Student: What is the target, and where is the nanobody meant to sit?

Tutor: It is the flagellar protein FliS from Lachnospiraceae, possibly just one domain of it. The site is a mostly helical surface with some loop residues.

Student: Here is the target sequence: MSMVENQEKTMASNDRQDKLLMETCIKHLIQYAATIKISRGAQGDESIGRLRKIIGEMEAYWNLSDRKGRVEQFDKTLRRAVQTGRTNGVSEEQKIAAVNGLYRYASEMISAQGAEAADRIKEVQSVIRELADGWGMDKE

And here is the starting nanobody: QLQLVESGGGLVQAGGSLRLSCTASGSTFAMGWFRQGPGKEREFVAVILWDDSSKYYVDSVKGRFTISRDNAKNTLYLQMNSLKSEDTAVYYCAAARTISNFLDYWGKGTRVTVSS

Structure prediction before any mutation:
Amino acid sequence: MSMVENQEKTMASNDRQDKLLMETCIKHLIQYAATIKISRGAQGDESIGRLRKIIGEMEAYWNLSDRKGRVEQFDKTLRRAVQTGRTNGVSEEQKIAAVNGLYRYASEMISAQGAEAADRIKEVQSVIRELADGWGMDKE
Amino acid sequence: QLQLVESGGGLVQAGGSLRLSCTASGSTFAMGWFRQGPGKEREFVAVILWDDSSKYYVDSVKGRFTISRDNAKNTLYLQMNSLKSEDTAVYYCAAARTISNFLDYWGKGTRVTVSS
């Protein structure tokens, strides 16, 4: 296998792995949003709005949509949670995966430059702080 | 405040190898490498998270670069193999002290020049 063929194989695999990481991250952010909707009601709406916005931005940046959008899935999941009063939990492994995805996305935004990228870094940082507080992850 | 000092940069021929180091003044949740080539914008290179198994790379360096760290020495490494002229850049170390502080600390950089 030539070095060029190996690099192409690695790039294709890693690109697929990056998209899988983003998909996993978004899935767990949606579950978190549903959880705070139930537990906080209207007092959670600002945090839910931030999550919804960043999910849409991540989906667009990584070109994840192939049928239904992740924002549509977000809205559907929240409606179902309100109707049933129930959500799926998020395991410790899933919490780590969500934070890893946000870190990966923020690293891309640092590279993208510009005022829009700077704003997205602030948004990601705000979401990471929200998750760390809500999940008790920022312990020393 | 967390301080980061990069070292290990220099002149190397294409196809060669170089190992960068970054020493932090304290423990970190996450550390990473970024680079800025001549006339180019800064780009992500690699990041390593708190469990040391969570490593992510930009596609252009996968298979050639390896990020690692030694938590006992608070030191981050970047092993760069099969270097290409497009890897020429100032390499910056960045760190997050806690999970909620995303890469808020940056070093001054170390220069890598890859010649043909």

How should I read the positions and results?

Tutor: Numbering runs sequentially along each chain, without an antibody scheme, and every mutation is in the binder. Structures and outcomes are computed rather than measured, each effect coming from a comparison of predicted interfaces.

Student: What does Arg97Lys/Ile99Phe do in CDR3, the third binding loop?

Tutor: The starting design, our baseline, has no reliable placement on the target, so the old contacts are unknown. The mutant scores below it and is dropped. It cannot be placed either, which leaves the result unexplained.

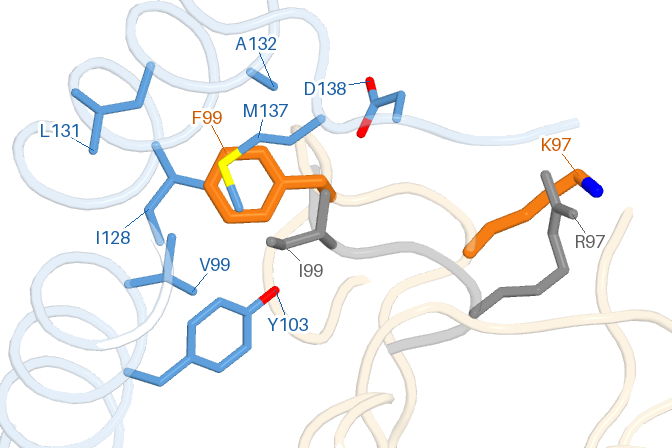
Arg97Lys/Ile99Phe near target Val99, Tyr103 and Asp138, with old side chains gray, new ones orange and target residues blue. In every panel, a dashed line is a polar contact in that particular model; the text counts only contacts that most of the models share.

Student: And Ile99Asn/Phe102Leu, in the same loop?

Tutor: It is a poorer predicted binder and is not kept. Losing hydrophobic surface might matter, but there is no trustworthy pose to support that.

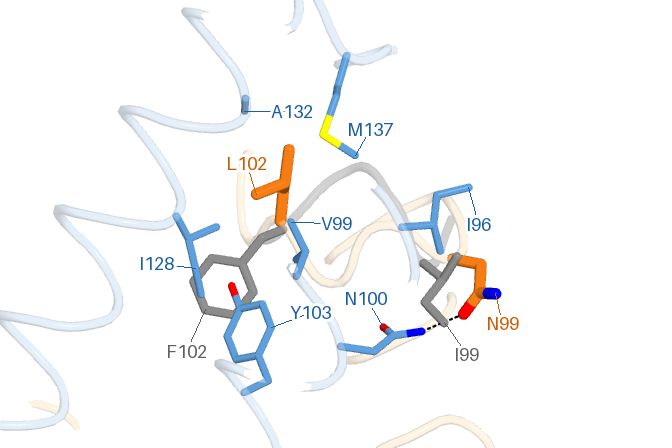
Ile99Asn/Phe102Leu near target Tyr103 and Ile128, with the old binder laid onto the new pose.

Student: What about Trp50Gly/Ser100Thr, in CDR2 and CDR3?

Tutor: The prediction is about level, so the baseline stays. Removing a large ring and adding a methyl group leaves the placement uncertain.

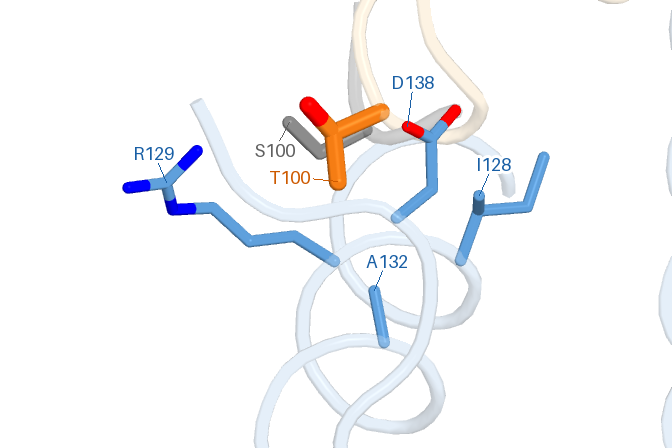
Ser100Thr beside target Arg129 and Asp138.

Student: How does Phe29Tyr/Leu49Phe fare, in CDR1 and CDR2?

Tutor: It comes out ahead in the prediction and becomes the baseline. A credible pose appears: binder Tyr29 rests against target Val99 and Tyr103 and hydrogen-bonds to target Asn100, while binder Phe49 meets target Asn100 and Tyr103. The added hydroxyl and ring plausibly help seat the binder on this helix, though their effects cannot be separated.

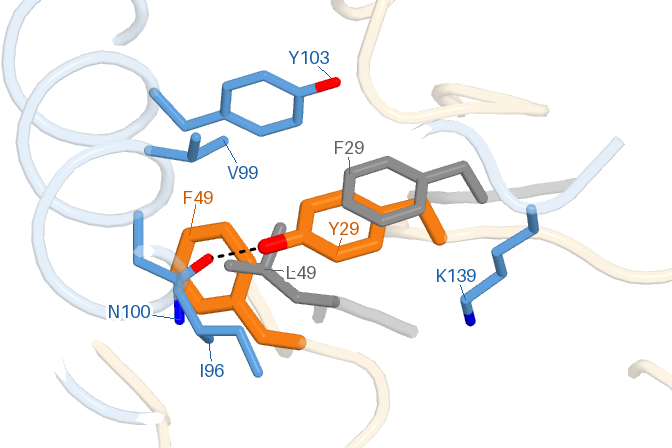
Phe29Tyr/Leu49Phe beside target Val99, Asn100 and Tyr103.

Student: Binder Thr98 has a backbone hydrogen bond with target Tyr103. What happens with Thr98Ile?

Tutor: The modelled interface improves, and the mutation is carried forward. Ile98 lies against target Asp138 instead. Its larger side chain may offer more contact surface or settle CDR3 beside that target loop.

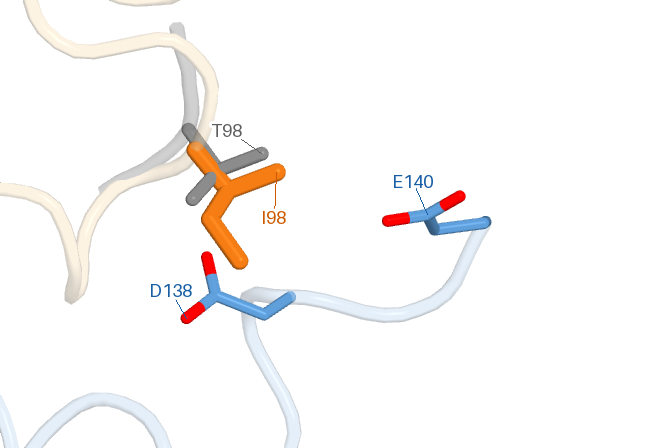
Thr98Ile near target Asp138 and Glu140.

Student: What does Ser54Thr/Ser100Phe change?

Tutor: Binder Ser54, in CDR2, only grazes target Asn100, while binder Ser100 has backbone hydrogen bonds with target Arg129 and Asp138, plus a side-chain bond to the latter. The mutant scores far below the baseline and has no dependable pose. A bulky ring without a hydroxyl probably suits position 100 poorly, although Thr54 could contribute.

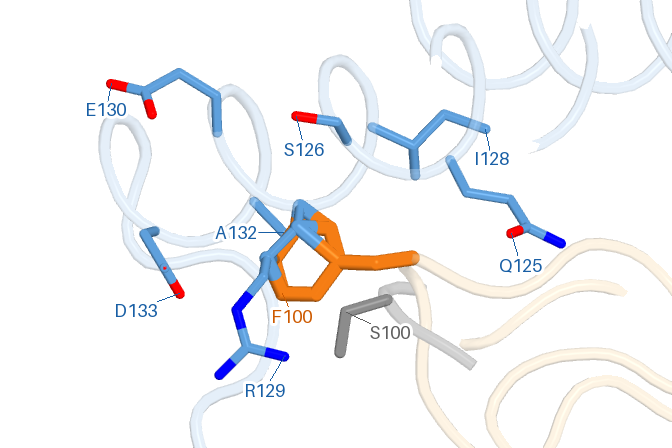
Ser100Phe near target Ile128, Arg129 and Ala132.

Student: And Tyr56Ile/Ile98Glu/Ser100Ile?

Tutor: Binder Tyr56, just past CDR2, touches target Leu21 and Arg104, and the other two positions both meet target Asp138. This is a much poorer predicted binder, with no settled placement. Glutamate may repel that aspartate, and isoleucine cannot replace serine's hydroxyl, but no single cause is isolated.

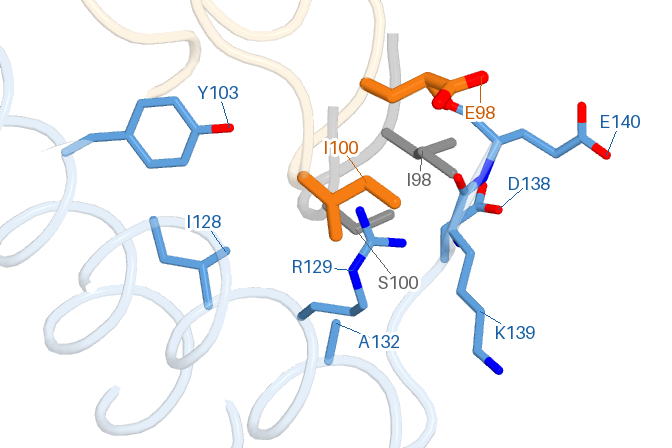
Ile98Glu/Ser100Ile near target Arg129 and Asp138.

Student: Tyr56Phe/Asp104Thr keeps the ring against target Leu21 and Arg104, and replaces a CDR3 aspartate that brushes target Gln125. What follows?

Tutor: It comes out behind, so the baseline holds. Binder Phe56 retains both neighbours and adds target Gln17, but Thr104 has no lasting contact, and binder Phe34 loses target Ser107. Either mutation might have shifted how the framework sits.

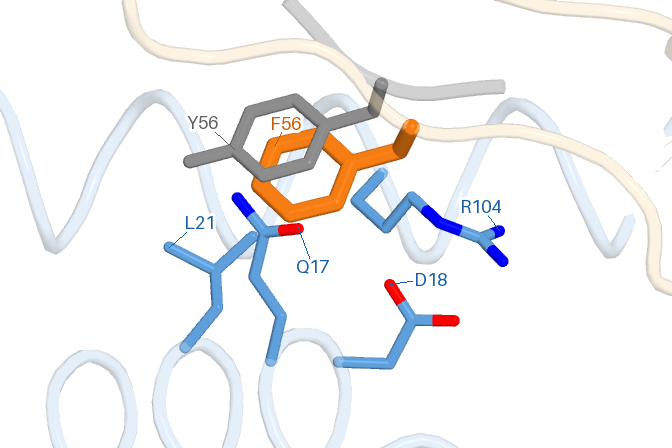
Tyr56Phe beside target Gln17, Leu21 and Arg104.

Student: What about Trp50Arg/Asp52Gly/Ile99Val?

Tutor: In CDR2, Trp50 hardly reaches target Ile96, and Asp52 has no stable partner. Binder Ile99 nestles among target Val99, Ala132 and Met137, with backbone hydrogen bonds to target Tyr103 and Asp138. The mutant is a far better predicted binder and becomes the baseline. Valine keeps the same contacts, and neither Arg50 nor Gly52 steadily touches the target, so the contacts do not explain the gain.

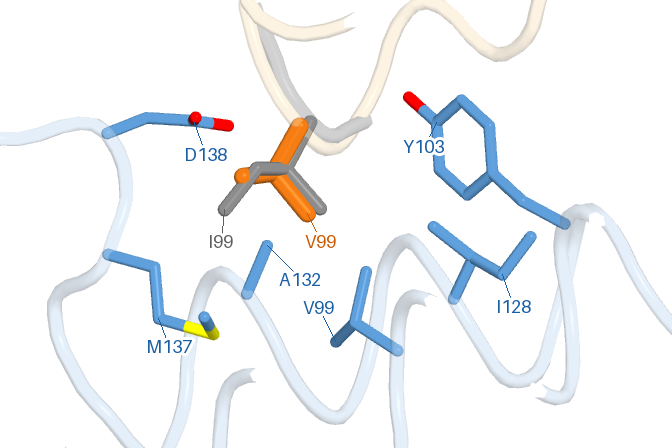
Ile99Val among target Val99, Ala132 and Met137.

Student: How does Phe49Leu/Val99Ile/Ser100Thr compare?

Tutor: It alters the ring against target Asn100 and Tyr103, the valine by target Met137, and the serine bonded to target Asp138. The modelled interface deteriorates sharply, and the pose becomes unreliable. Isoleucine at 99 was compatible with a pose earlier, so suspicion falls more on the lost ring or threonine's extra methyl.

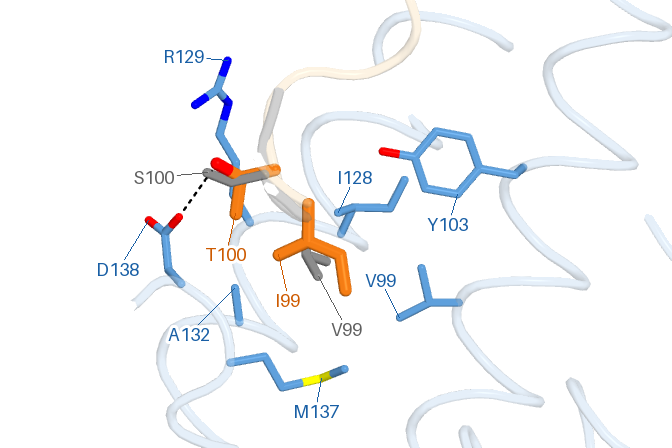
Val99Ile/Ser100Thr near target Tyr103, Arg129 and Asp138.

Student: Binder Tyr56 now touches target Gln17, Leu21 and Arg104, and binder Ile98 still meets target Asp138. What does Tyr56Phe/Ile98Leu do?

Tutor: It is expected to hurt greatly, and is discarded. No convincing placement remains, although both changes look conservative. Phe56 allowed a pose on an earlier baseline, which hints at leucine's different branching without establishing it.

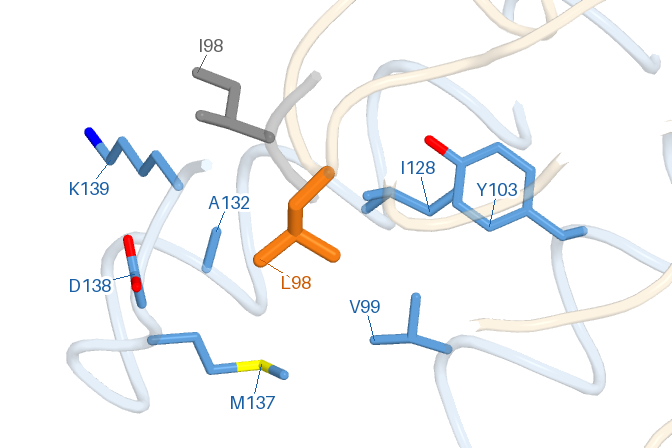
Ile98Leu near target Met137, Asp138 and Lys139.

Student: And Lys55Ala/Ala96Gly/Asp104Ala?

Tutor: Binder Lys55 has no regular partner, Ala96 sits against target Tyr103, and Asp104 just skims target Gln125. The mutant scores below the baseline. None of the new residues holds a contact. Glycine may cost both a small packing surface and some CDR3 rigidity, though the two removed charges could also matter.

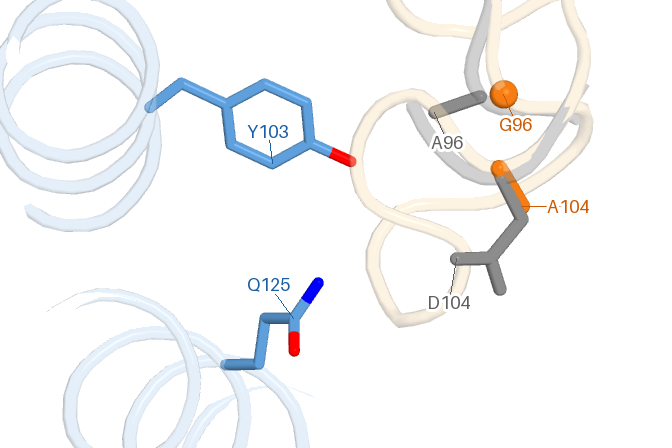
Ala96Gly/Asp104Ala near target Tyr103 and Gln125.

Student: Binder Phe102 touches target Tyr103, Ala106, Ile110, Gln125 and Ile128. What happens with Phe102Val alone?

Tutor: It falls far behind in the prediction. Val102 reaches only target Gln125. Binder Val99 and Ser100 also lose their backbone hydrogen bonds to target Asp138, and binder Glu41 leaves target Gln113. The ring seems to fill a largely hydrophobic space between helices, anchoring the loop in a way the smaller valine cannot.

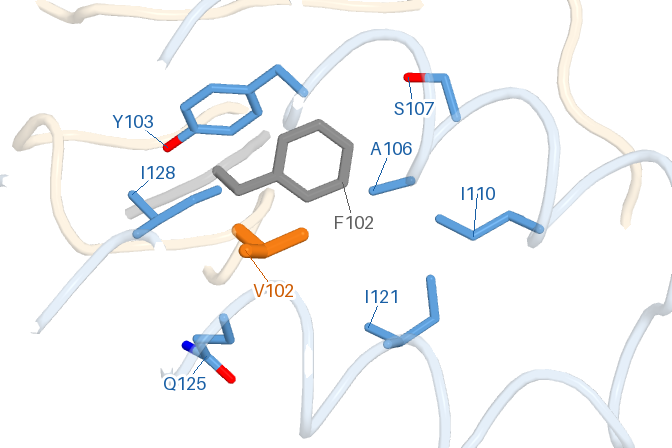
Phe102Val among target Tyr103, Ile110, Gln125 and Ile128.

Student: What about Ser100Gly, where the serine leans on target Arg129 and hydrogen-bonds to target Asp138?

Tutor: That alone gives a much poorer predicted binder. Gly100 makes only glancing contact with target Ile128, Arg129 and Ala132. Binder Val99 loses its backbone bond to target Asp138, and binder Phe102 loses target Ile128, although binder Asn101 gains a backbone bond to target Tyr103. Serine probably holds the loop in register through its hydroxyl and its less flexible backbone.

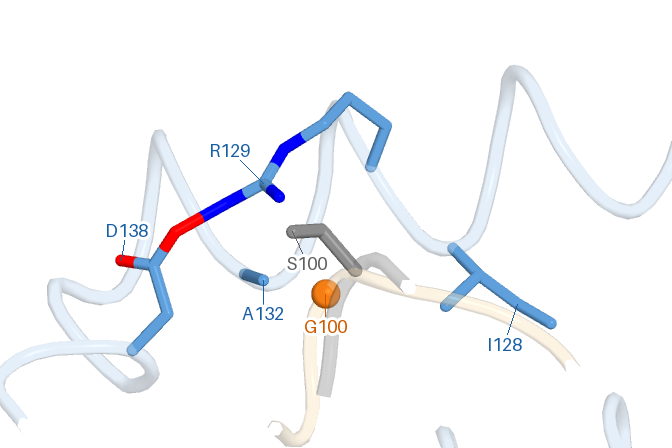
Ser100Gly beside target Ile128, Arg129, Ala132 and Asp138.

Student: How does Phe49Met/Arg50Glu/Ile98Arg fare?

Tutor: Binder Phe49 contacts target Asn100 and Tyr103, Arg50 has no steady partner, and Ile98 meets target Asp138. The result is essentially unchanged, so the baseline stays. Met49 keeps target Tyr103, Glu50 remains unengaged, and Arg98 lies against target Asp138. Target Asn100 now hydrogen-bonds to binder Ser54 and Tyr56 instead of Tyr29. These positions appear to have some latitude, though gains and losses could be cancelling.

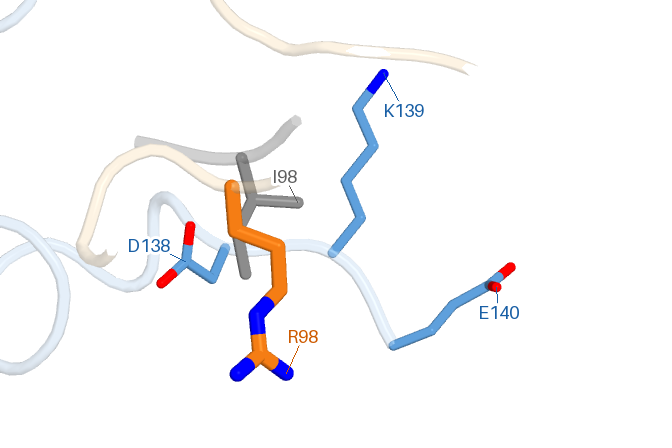
Ile98Arg near target Asp138, Lys139 and Glu140.

Student: Phe49Trp/Ser100Gly enlarges the ring by target Tyr103 and removes the hydroxyl bonded to target Asp138. What is the result?

Tutor: It scores far below the baseline and cannot be placed with confidence. Ser100Gly was very damaging alone and may be enough to account for this, so we learn little about tryptophan.

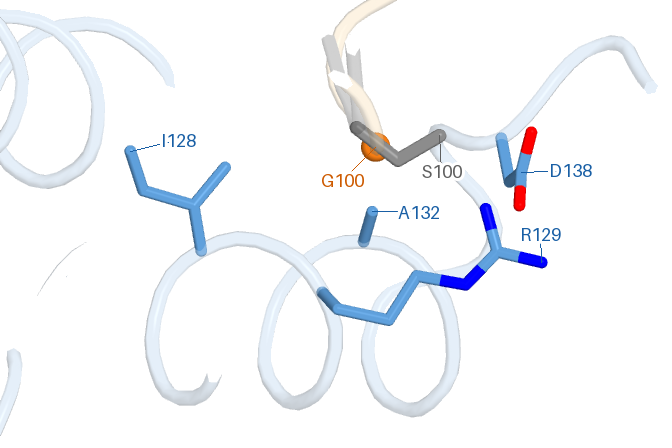
Ser100Gly near target Arg129 and Asp138.

Student: And Tyr29Leu/Phe49Asn/Leu103Val?

Tutor: Binder Tyr29 and Phe49 cover the patch around target Asn100 and Tyr103, while binder Leu103 lightly touches target Tyr103 and Ser107. The modelled interface deteriorates badly, leaving no reliable pose. Removing both aromatic rings is a plausible cause, with a share for Val103 not excluded.

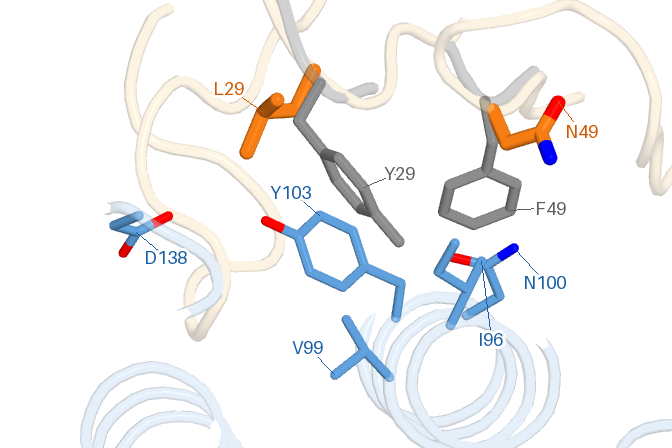
Tyr29Leu/Phe49Asn near target Val99, Asn100 and Tyr103, with the mutant laid onto the earlier design's pose.

Student: What does Val99Arg/Asn101Tyr/Phe102Leu do?

Tutor: Binder Val99 sits among target Val99, Ala132 and Met137, Asn101 grazes target Tyr103, and Phe102 bridges the helices. The mutant comes out far behind. Binder Arg99 forms a salt bridge with target Asp133 but leaves target Val99 and Met137. Binder Tyr101 meets target Gln125, and Leu102 keeps most of the ring's neighbours, trading target Ile110 for Val124. The backbone bonds from positions 99 and 100 to target Asp138 disappear, suggesting a displaced loop whose new contacts do not compensate.

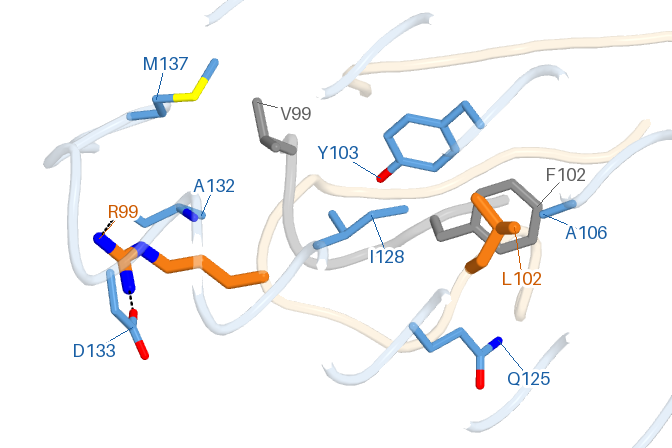
Val99Arg/Phe102Leu near target Tyr103, Ile128 and Asp133.

Student: Which design is best overall?

Tutor: The one carrying Phe29Tyr/Leu49Phe/Trp50Arg/Asp52Gly/Thr98Ile/Ile99Val. It is a far better predicted binder than the start, with a confidently modelled interface.

Its sequence is: QLQLVESGGGLVQAGGSLRLSCTASGSTYAMGWFRQGPGKEREFVAVIFRDGSSKYYVDSVKGRFTISRDNAKNTLYLQMNSLKSEDTAVYYCAAARIVSNFLDYWGKGTRVTVSS

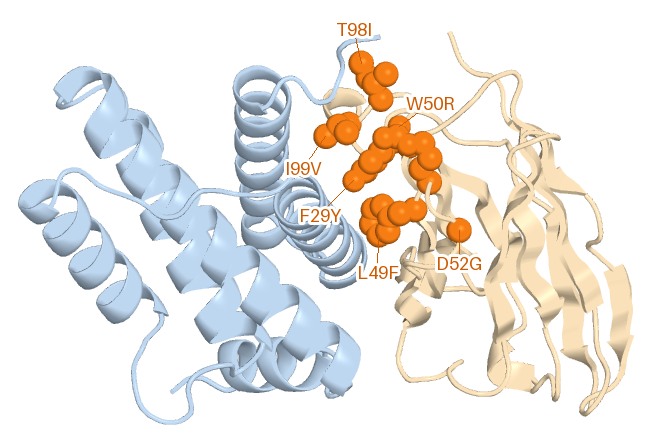
The whole final complex, with the target pale blue, the binder pale orange and side chains that differ from the start as orange spheres.

Student: So what does this target want from a binder?

Tutor: The predictions favor surrounding target Tyr103 with nonpolar surface while hydrogen-bonding to target Asp138. The clearest evidence, from single mutations, is in CDR3: a large hydrophobic ring at 102, a small hydroxyl-bearing serine at 100, and isoleucine over threonine at 98.

Combined mutations give softer support for a compact hydrophobic residue at binder position 99, alanine at 96, tyrosine at 29 and 56, and phenylalanine at 49, where methionine may also serve. The framework extends the modelled interface, with binder Phe34 and Phe44 against target Ser107 and binder Lys62 paired with target Asp15, though these positions are untested.

The predictions argue against shrinking binder Phe102 or replacing Ser100 and, less directly, against removing both rings at 29 and 49 or putting a long charged side chain at 99. They favor preserving the loop's backbone bonds to target Asp138 over adding contacts at their expense.